Engineer: The target is a Chryseobacterium glyoxalase, or possibly one domain of it: MLNKTDLRENLSIPASDDTGPIEVFQNQILRPVLKLQNEIFLMLFQDYAGSKIPDFNSLTTDKKINFIEQSLRKDHALRNIFIGMTIGMFTADEMKTYIPDKNVFNKRIITMLTERLKSQMKLM

The starting binder is a nanobody: QVQLQESGGGLVQAGGSLRLSCVASGRNSNFLYNVWFRQAPGKERKFVAAIIVTLTLYAESVKGRFTISRDNAKNTVHLQMNSLKPEDTAVYYCHSAKSLDSPDYWGKGTQVTVSS

The predicted pose of the binder on its target:
């Protein structure tokens, strides 16, 4: 039987980058989950961006980056969708970890997603 | 005031086992976040194993050989270290927090030395 963790790539992140419990969870759980979901995060964000800015892909990189930052800061519906797409891939034990500190983890998820989206726009 | 005290370190031959303990003292300390780190001389401190609420996580280099556990009744976290290798030689530190937004605490460390 396939576990959710079997879908995730082993990222081989150095143990020295795990400086505390949130960094351990970030590097061992969140990064692989966000990588697994990357394509559908991008597809959904592109659709969202197109609905707000018809020529989004024609914007300069700086304007794309600013829009990404503003959208994930201001649009709570978008944030909740992306958080749901992330935590929906958690195991039960990971969910038990998430629930007591949801607000801390949600902020970390959104920060990581924002940086992930921005970095992909910079590469374009 | 919370204090963490590691014990169980020592000298052991390669292939041997040790069991580290980290006891939290002071006021009631329901520590949900417990991490073992290790630091060899001249090296960066590295993650070894964690219990994060109920989730156990291990560094790749120790997976299958080390087991972390928590005894909430005794306010103690254990690290069972089996099949020890010379590269496991380090000072081992425990690190605990009640929540991600609360103060965290560090033990003073216990030396583990694995001879070949």
């Amino acid at each position: 039987m396939l576990n959710k963790t079997d879908l995730r790539e082993n990222l081989s992140i150095p143990a020295s980058d795990d400086t505390g419990p949130i960094e351990v969870f970030q590097n061992q759980i969140l990064r692989p989950v966000l990588k697994l979901q990357n394509e559908i995060f991008l597809m959904l964000f592109q659709d969202y961006a197109g609905s707000k800015i018809p020529d989004f892909n024609s914007l300069t990189t700086d304007k794309k980056i600013n829009f990404i930052e503003q959208s994930l800061r201001k649009d709570h519906a978008l944030r909740n969708i992306f958080i749901g797409m992330t935590i929906g891939m958690f195991t039960a034990d990971e969910m038990k970890t998430y629930i007591p500190d949801k607000n801390v983890f949600n902020k970390r998820i959104i920060t990581m997603l924002t940086e992930r989206l921005k970095s992909q726009m910079k590469l374009m | 005031q919370v204090q963490l005290q590691e014990s169980g370190g020592g000298l052991v031959q390669a292939g041997g086992s040790l069991r580290l303990s980290c006891v939290a003292s002071g006021r009631n300390s329901n520590f949900l976040y417990n991490v073992w780190f290790r630091q060899a001389p001249g090296k960066e401190r590295k993650f070894v194993a964690a219990i994060i609420v109920t989730l156990t996580l291990y560094a790749e280099s120790v997976k299958g050989r080390f087991t972390i556990s928590r005894d909430n009744a005794k306010n103690t976290v254990h690290l069972q270290m089996n099949s020890l290798k010379p590269e496991d030689t380090a000072v081992y530190y425990c690190h605990s927090a009640k929540s991600l937004d609360s103060p965290d605490y560090w033990g003073k460390g216990t030396q583990v030395t694995v001879s070949s």

Where do they meet?

Analyst: On a largely helical patch of the target. Numbering each chain sequentially, the binder's framework F47 lies against target A15, D18 and V24. Its CDR2 covers target P21, V24, F25, D93, E94 and T97, while CDR3 reaches target P21, I22, D101, V104 and F105. All the complexes here are models, and every binding outcome is predicted from them rather than measured.

Engineer: Should I expect I52L+L100V in the binder to leave binding intact, or change it?

Analyst: Change it, for the better, in the prediction. In CDR2, L52 trades side-chain contact with target V24 and T97 for F25, keeping P21 and a backbone hydrogen bond to T97. In CDR3, the smaller V100 keeps leucine's partners and adds a backbone hydrogen bond with target I22. Binder T54 also gains a hydrogen bond to target D93. The fit may be snugger, though neither mutation can take sole credit. This becomes the running best.

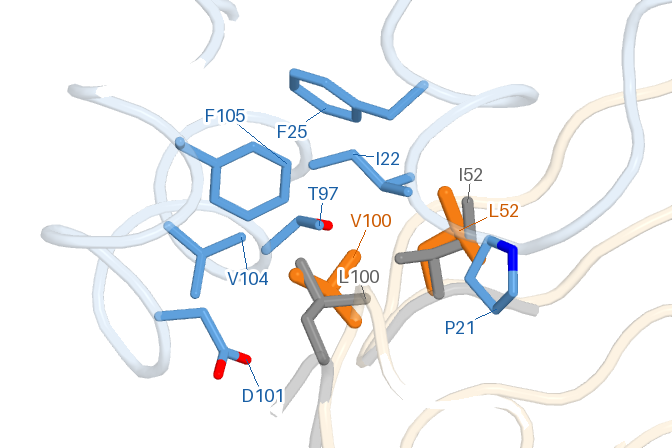
I52L+L100V near target P21, I22, F25 and V104, with old side chains gray, new ones orange and target residues blue. Here and below, any dashes link polar atoms that lie close in one sampled model; the discussion ignores those that don't recur across predictions.

Engineer: Does V35F+L52D compromise binding relative to the running best?

Analyst: Yes, severely: the prediction finds no reliable pose. Binder V35, in CDR1, and L52 both rested on target P21. A bulky ring might crowd that spot, and aspartate would bring charge to a nonpolar surface.

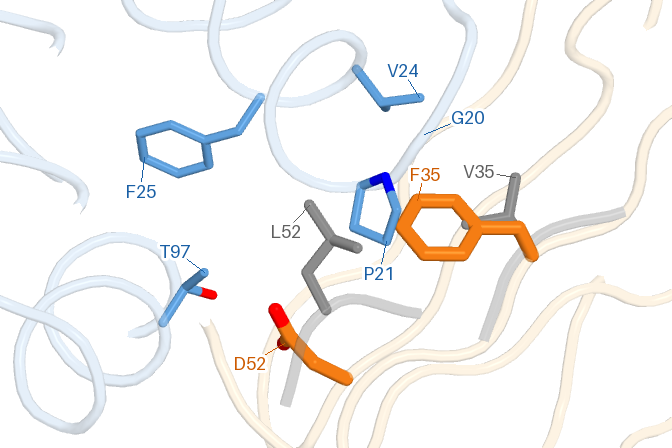
V35F+L52D overlaid on the earlier pose, near target P21, V24 and F25.

Engineer: L52A+L57M: good idea or bad idea for binding?

Analyst: Bad idea; predicted binding drops sharply. Binder A52 still holds target T97 but no longer reaches P21 or F25. Also in CDR2, M57 touches target V24 where leucine met Q28 and I29. Both are nonpolar, so the likely trouble is reach and shape.

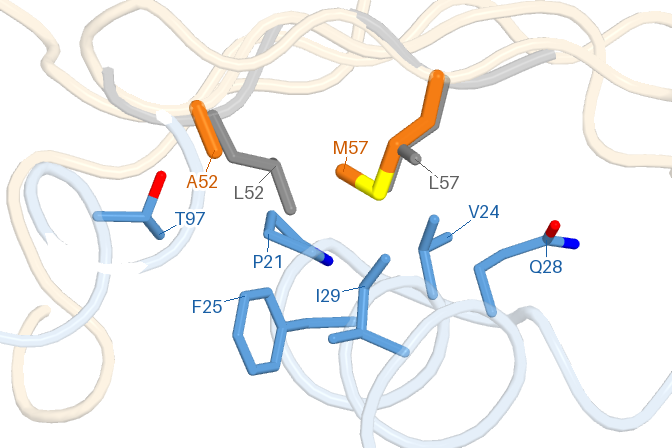
L52A+L57M near target P21, F25, Q28 and I29.

Engineer: Should I prioritize L55Y+V100R when choosing which binders to make?

Analyst: No, predicted binding falls steeply, with no dependable placement. Binder L55, in CDR2, lay against target F25, D93 and E94, and V100 against a mostly nonpolar group including target I22, V104 and F105. Either larger replacement could overfill its site.

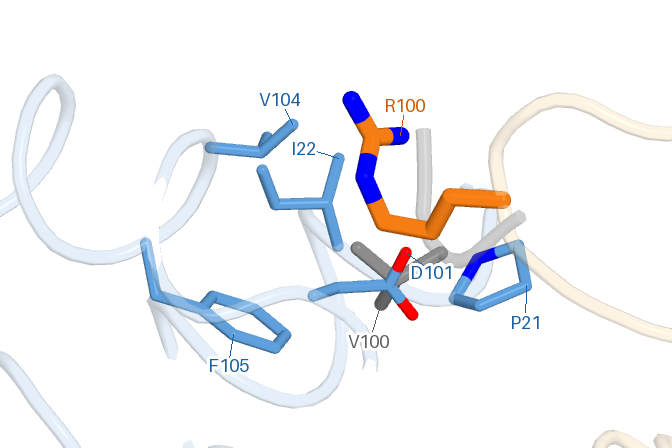
V100R beside target I22, D101, V104 and F105.

Engineer: Would Y33N+L52I hurt how this binder sticks to the target?

Analyst: No, the model shows little effect. In CDR1, N33 keeps target P21 but loses tyrosine's hydrogen bond to target D101. Binder I52 swaps target F25 for side-chain contact with T97. Binder Y58 and V100 gain backbone hydrogen bonds to target Q28 and D101, which may compensate. The running best stays.

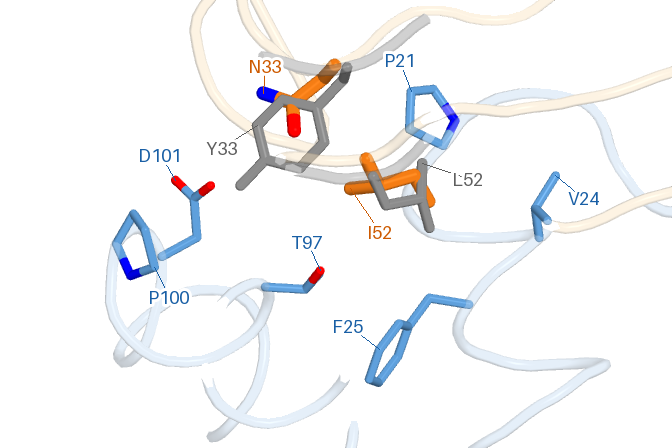
Y33N+L52I near target P21, F25, T97 and D101.

Engineer: Should I expect L55E+L57Y to preserve binding, or change it?

Analyst: Change it, much for the worse, and the modelled pose moves. Binder E55 forms a salt bridge with target K63, and Y57 meets target I53, L59, K63 and F67. The leucines' contacts around target F25 and I29 are gone, so these attractive new pairings belong to a poorer arrangement.

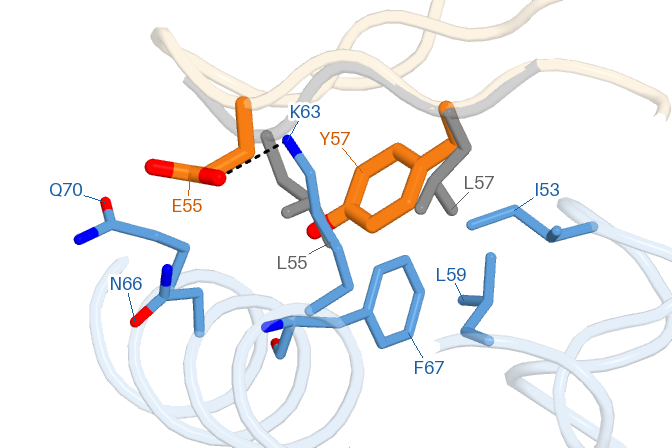
L55E+L57Y with the binders superimposed, near target L59, K63, N66 and F67.

Engineer: Does L52P+H95R compromise binding?

Analyst: Yes, it is predicted to do so badly, leaving no trustworthy pose. Binder L52 and H95, in CDR3, both touched target P21. Proline restricts the backbone where it bonded to target T97, and arginine adds length and charge. Either could be responsible.

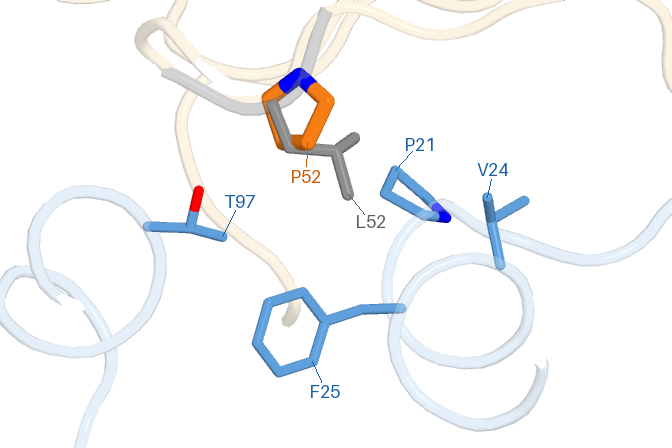
L52P near target P21, F25 and T97.

Engineer: Is L57H+V100F a good or a bad idea?

Analyst: Bad; predicted binding drops a long way, and the model cannot settle on a complex. Histidine is more polar than the leucine that met target Q28 and I29. Phenylalanine keeps binder position 100 hydrophobic, but may be too big beside target I22 and F105.

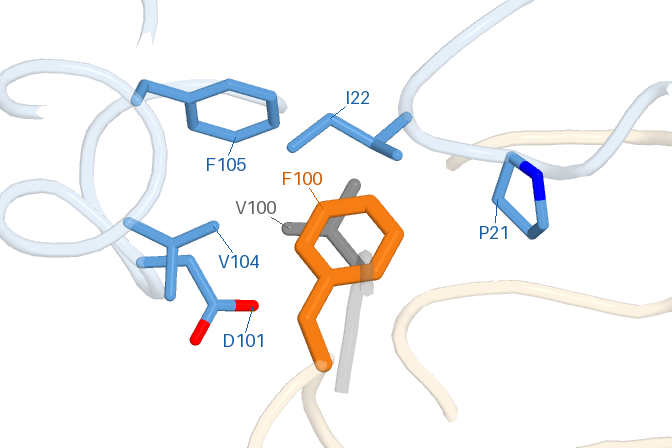
V100F beside target I22, V104 and F105.

Engineer: Should I prioritize L52Q+V53W?

Analyst: No, deprioritize it; computed binding falls heavily. Binder Q52 hydrogen-bonds to the backbone of target P21 but gives up leucine's packing on P21 and F25. Its CDR2 neighbor W53 keeps target T97 and trades K96 for P100. Binder V35 and H95 lose P21 too. One new hydrogen bond seems a poor substitute for covering that proline.

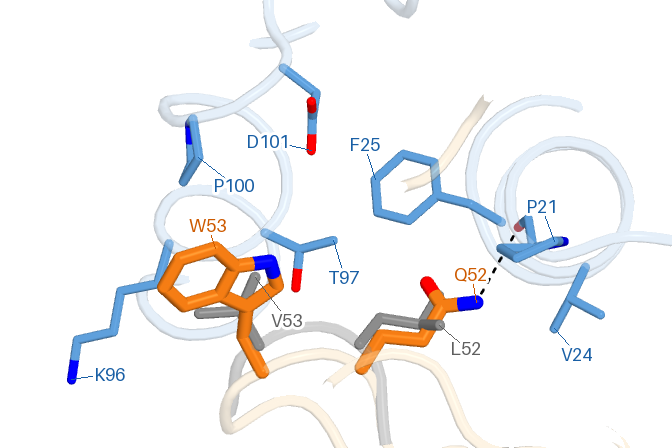
L52Q+V53W near target P21, F25, T97 and P100.

Engineer: Would Y33I+V53K hurt binding?

Analyst: Yes, it's predicted to hurt. Binder I33 keeps target P21 but cannot hydrogen-bond to target D101. Binder K53 forms a salt bridge with that aspartate, abandoning valine's contacts with target K96 and T97. Since the Y33N mutant held steady without the hydrogen bond, the lost packing is a plausible cause, though unproven.

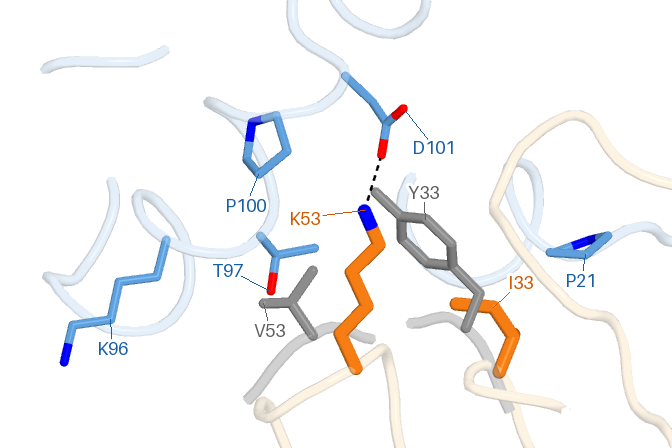
Y33I+V53K near target P21, K96, T97 and D101.

Engineer: Should I expect L52E+S99F to leave binding intact?

Analyst: No, the prediction is far worse and gives no credible pose. Glutamate would put a charge where leucine covered target P21 and F25. Binder S99, in CDR3, only grazed target D101, so its old contacts say little about whether a ring fits.

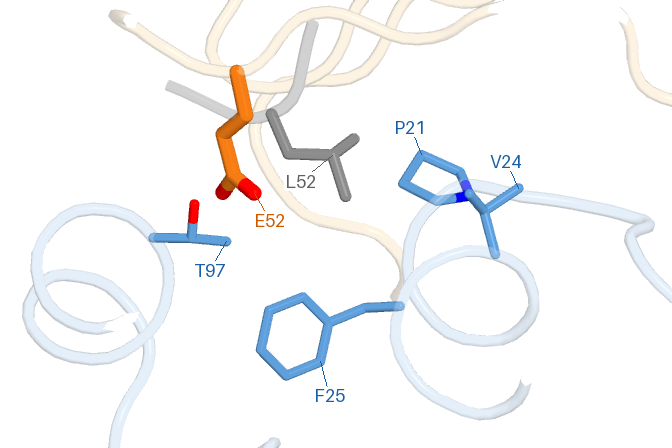
L52E overlaid on the earlier pose, near target P21, V24 and F25.

Engineer: Does L55Y+S99R compromise binding relative to the running best?

Analyst: Yes, greatly; the model cannot place this mutant with confidence. Arginine might seem suited to target D101, but no such pairing is established. Both mutants containing L55Y fare badly, suggesting that tyrosine fits poorly among target F25, D93 and E94, although it is never tested alone.

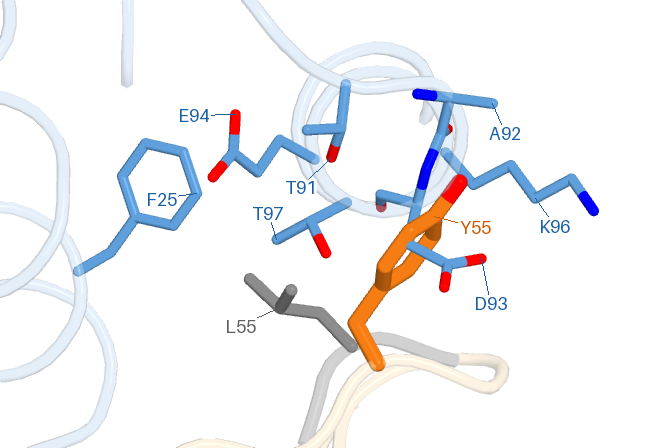
L55Y overlaid on the earlier pose, near target F25, D93 and E94.

Engineer: T54L+L55F: good idea or bad?

Analyst: Bad idea; expected binding plunges, with no convincing pose. In CDR2, L54 lacks the hydroxyl that lets threonine hydrogen-bond to target D93. Binder F55 again puts a ring in leucine's place, so the problem there may be bulk and not just tyrosine's hydroxyl.

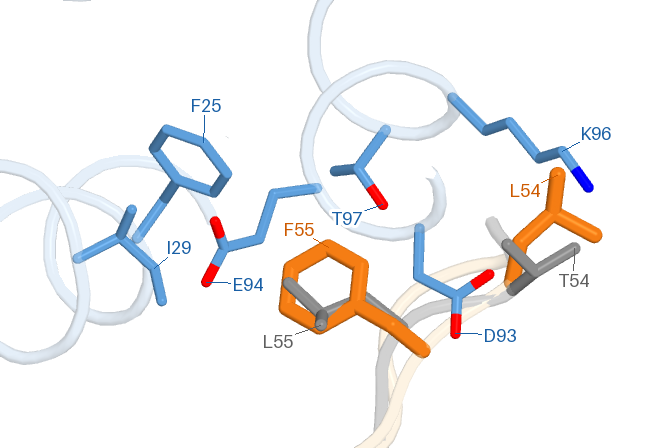
T54L+L55F near target F25, D93 and E94.

Engineer: Should I prioritize Y33H+D101E?

Analyst: Yes, predicted binding rises. Binder H33 stays on target P21 without tyrosine's hydrogen bond to target D101. The binder's own residue 101, in CDR3, touches target V104 before and after. Binder L55 gains target I29, while V35 and V100 lose target P21, and V100 loses its backbone bond with target I22. These contacts don't explain the gain. Both mutations carry forward into the new running best.

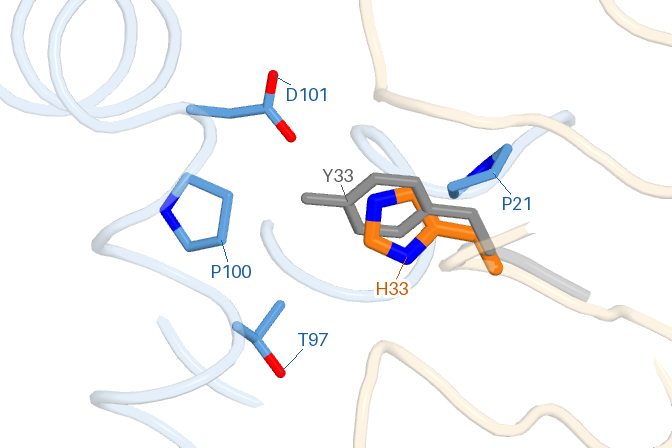
Y33H near target P21, P100 and D101.

Engineer: Would L52Y+V100T hurt how the binder sticks?

Analyst: Yes, it's predicted to hurt a great deal. Binder Y52 hydrogen-bonds to the backbone of target P21 but loses F25. Binder T100 keeps only target D101, dropping I22, V104 and F105. Threonine is about valine's size, so polarity may matter there, or the tyrosine may displace the binder. Binder F47 also loses its backbone bond with target A15.

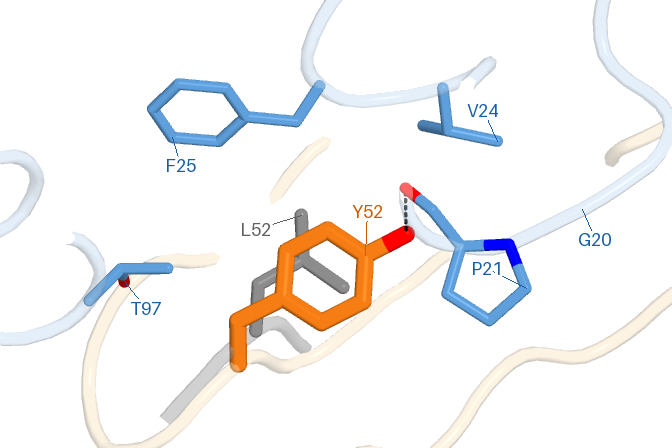
L52Y near target P21, F25 and T97.

Engineer: Should I expect V100A+E101K to leave binding intact, or change it?

Analyst: Leave it about intact, according to the model. Binder A100 loses target F105 but keeps I22, D101 and V104, adding a backbone hydrogen bond to that D101. Binder K101 only brushes target V104. Position 100 apparently tolerates shrinking, and the charge at binder 101 seems not to be critical. The running best stays.

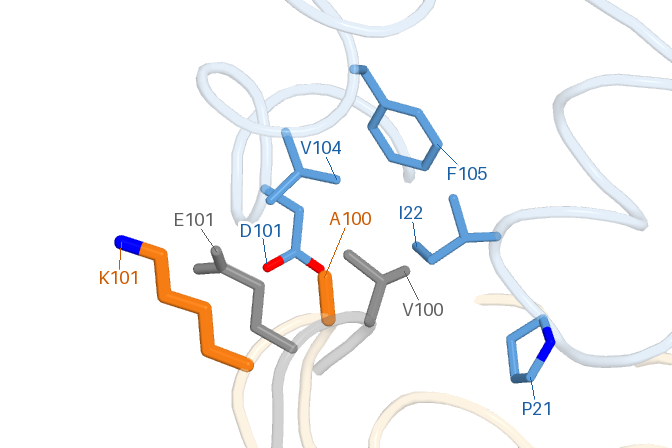
V100A+E101K near target I22, V104 and F105.

Engineer: Does N30D+L32N compromise binding?

Analyst: No, it roughly matches the running best in the prediction. Both sit in CDR1: binder residue 30 has no lasting target contact either way, and N32 loses only leucine's faint touch on target P100. There is probably little to disturb, and neither mutation is kept.

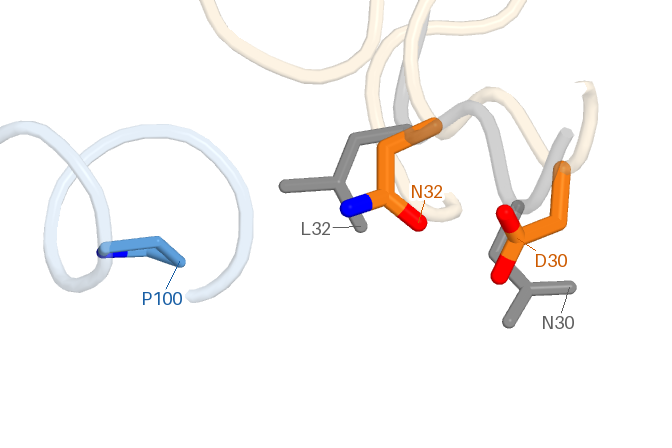
N30D+L32N near target P100.

Engineer: Which design comes out best overall?

Analyst: The one carrying Y33H+I52L+L100V+D101E. It is predicted to bind far better than the start, with a confidently modelled interface: QVQLQESGGGLVQAGGSLRLSCVASGRNSNFLHNVWFRQAPGKERKFVAAILVTLTLYAESVKGRFTISRDNAKNTVHLQMNSLKPEDTAVYYCHSAKSVESPDYWGKGTQVTVSS

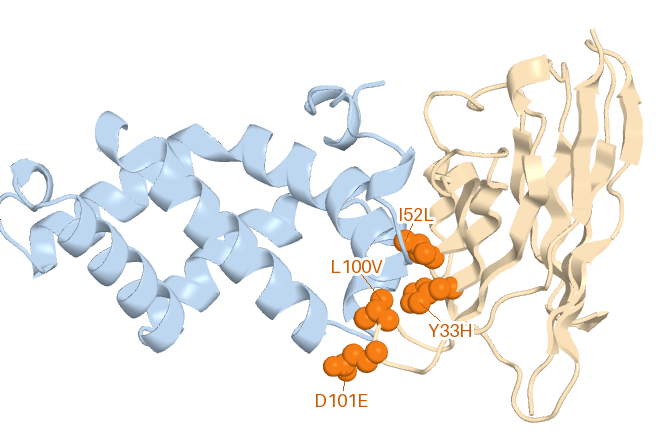
The whole final complex, with the target pale blue, the binder pale orange and side chains that differ from the start as orange spheres.

Engineer: So what does this target want from a binder?

Analyst: The predictions favor compact, nonpolar side chains at the center. Binder 52 suits leucine or isoleucine, covering target P21 and bonding through its backbone to T97. Binder 55 and 57 suit leucine, against target F25, Q28 and I29. Binder 100 suits a small aliphatic residue, such as valine or alanine, against target I22 and V104.

Around these, the best model keeps binder V53 on target K96 and T97, T54 bonded to target D93, and H33 and H95 on target P21. The framework contributes too, especially F47 with its backbone bond to target A15, though it is never mutated. Binder 30, 32 and 101 look more forgiving.

The predictions disfavor rings or charges at binder 52, 55 and 100, shrinking 52 to alanine, and trading nonpolar packing for a lone hydrogen bond or salt bridge. Because the mutations all come in pairs, each of these preferences is an inference.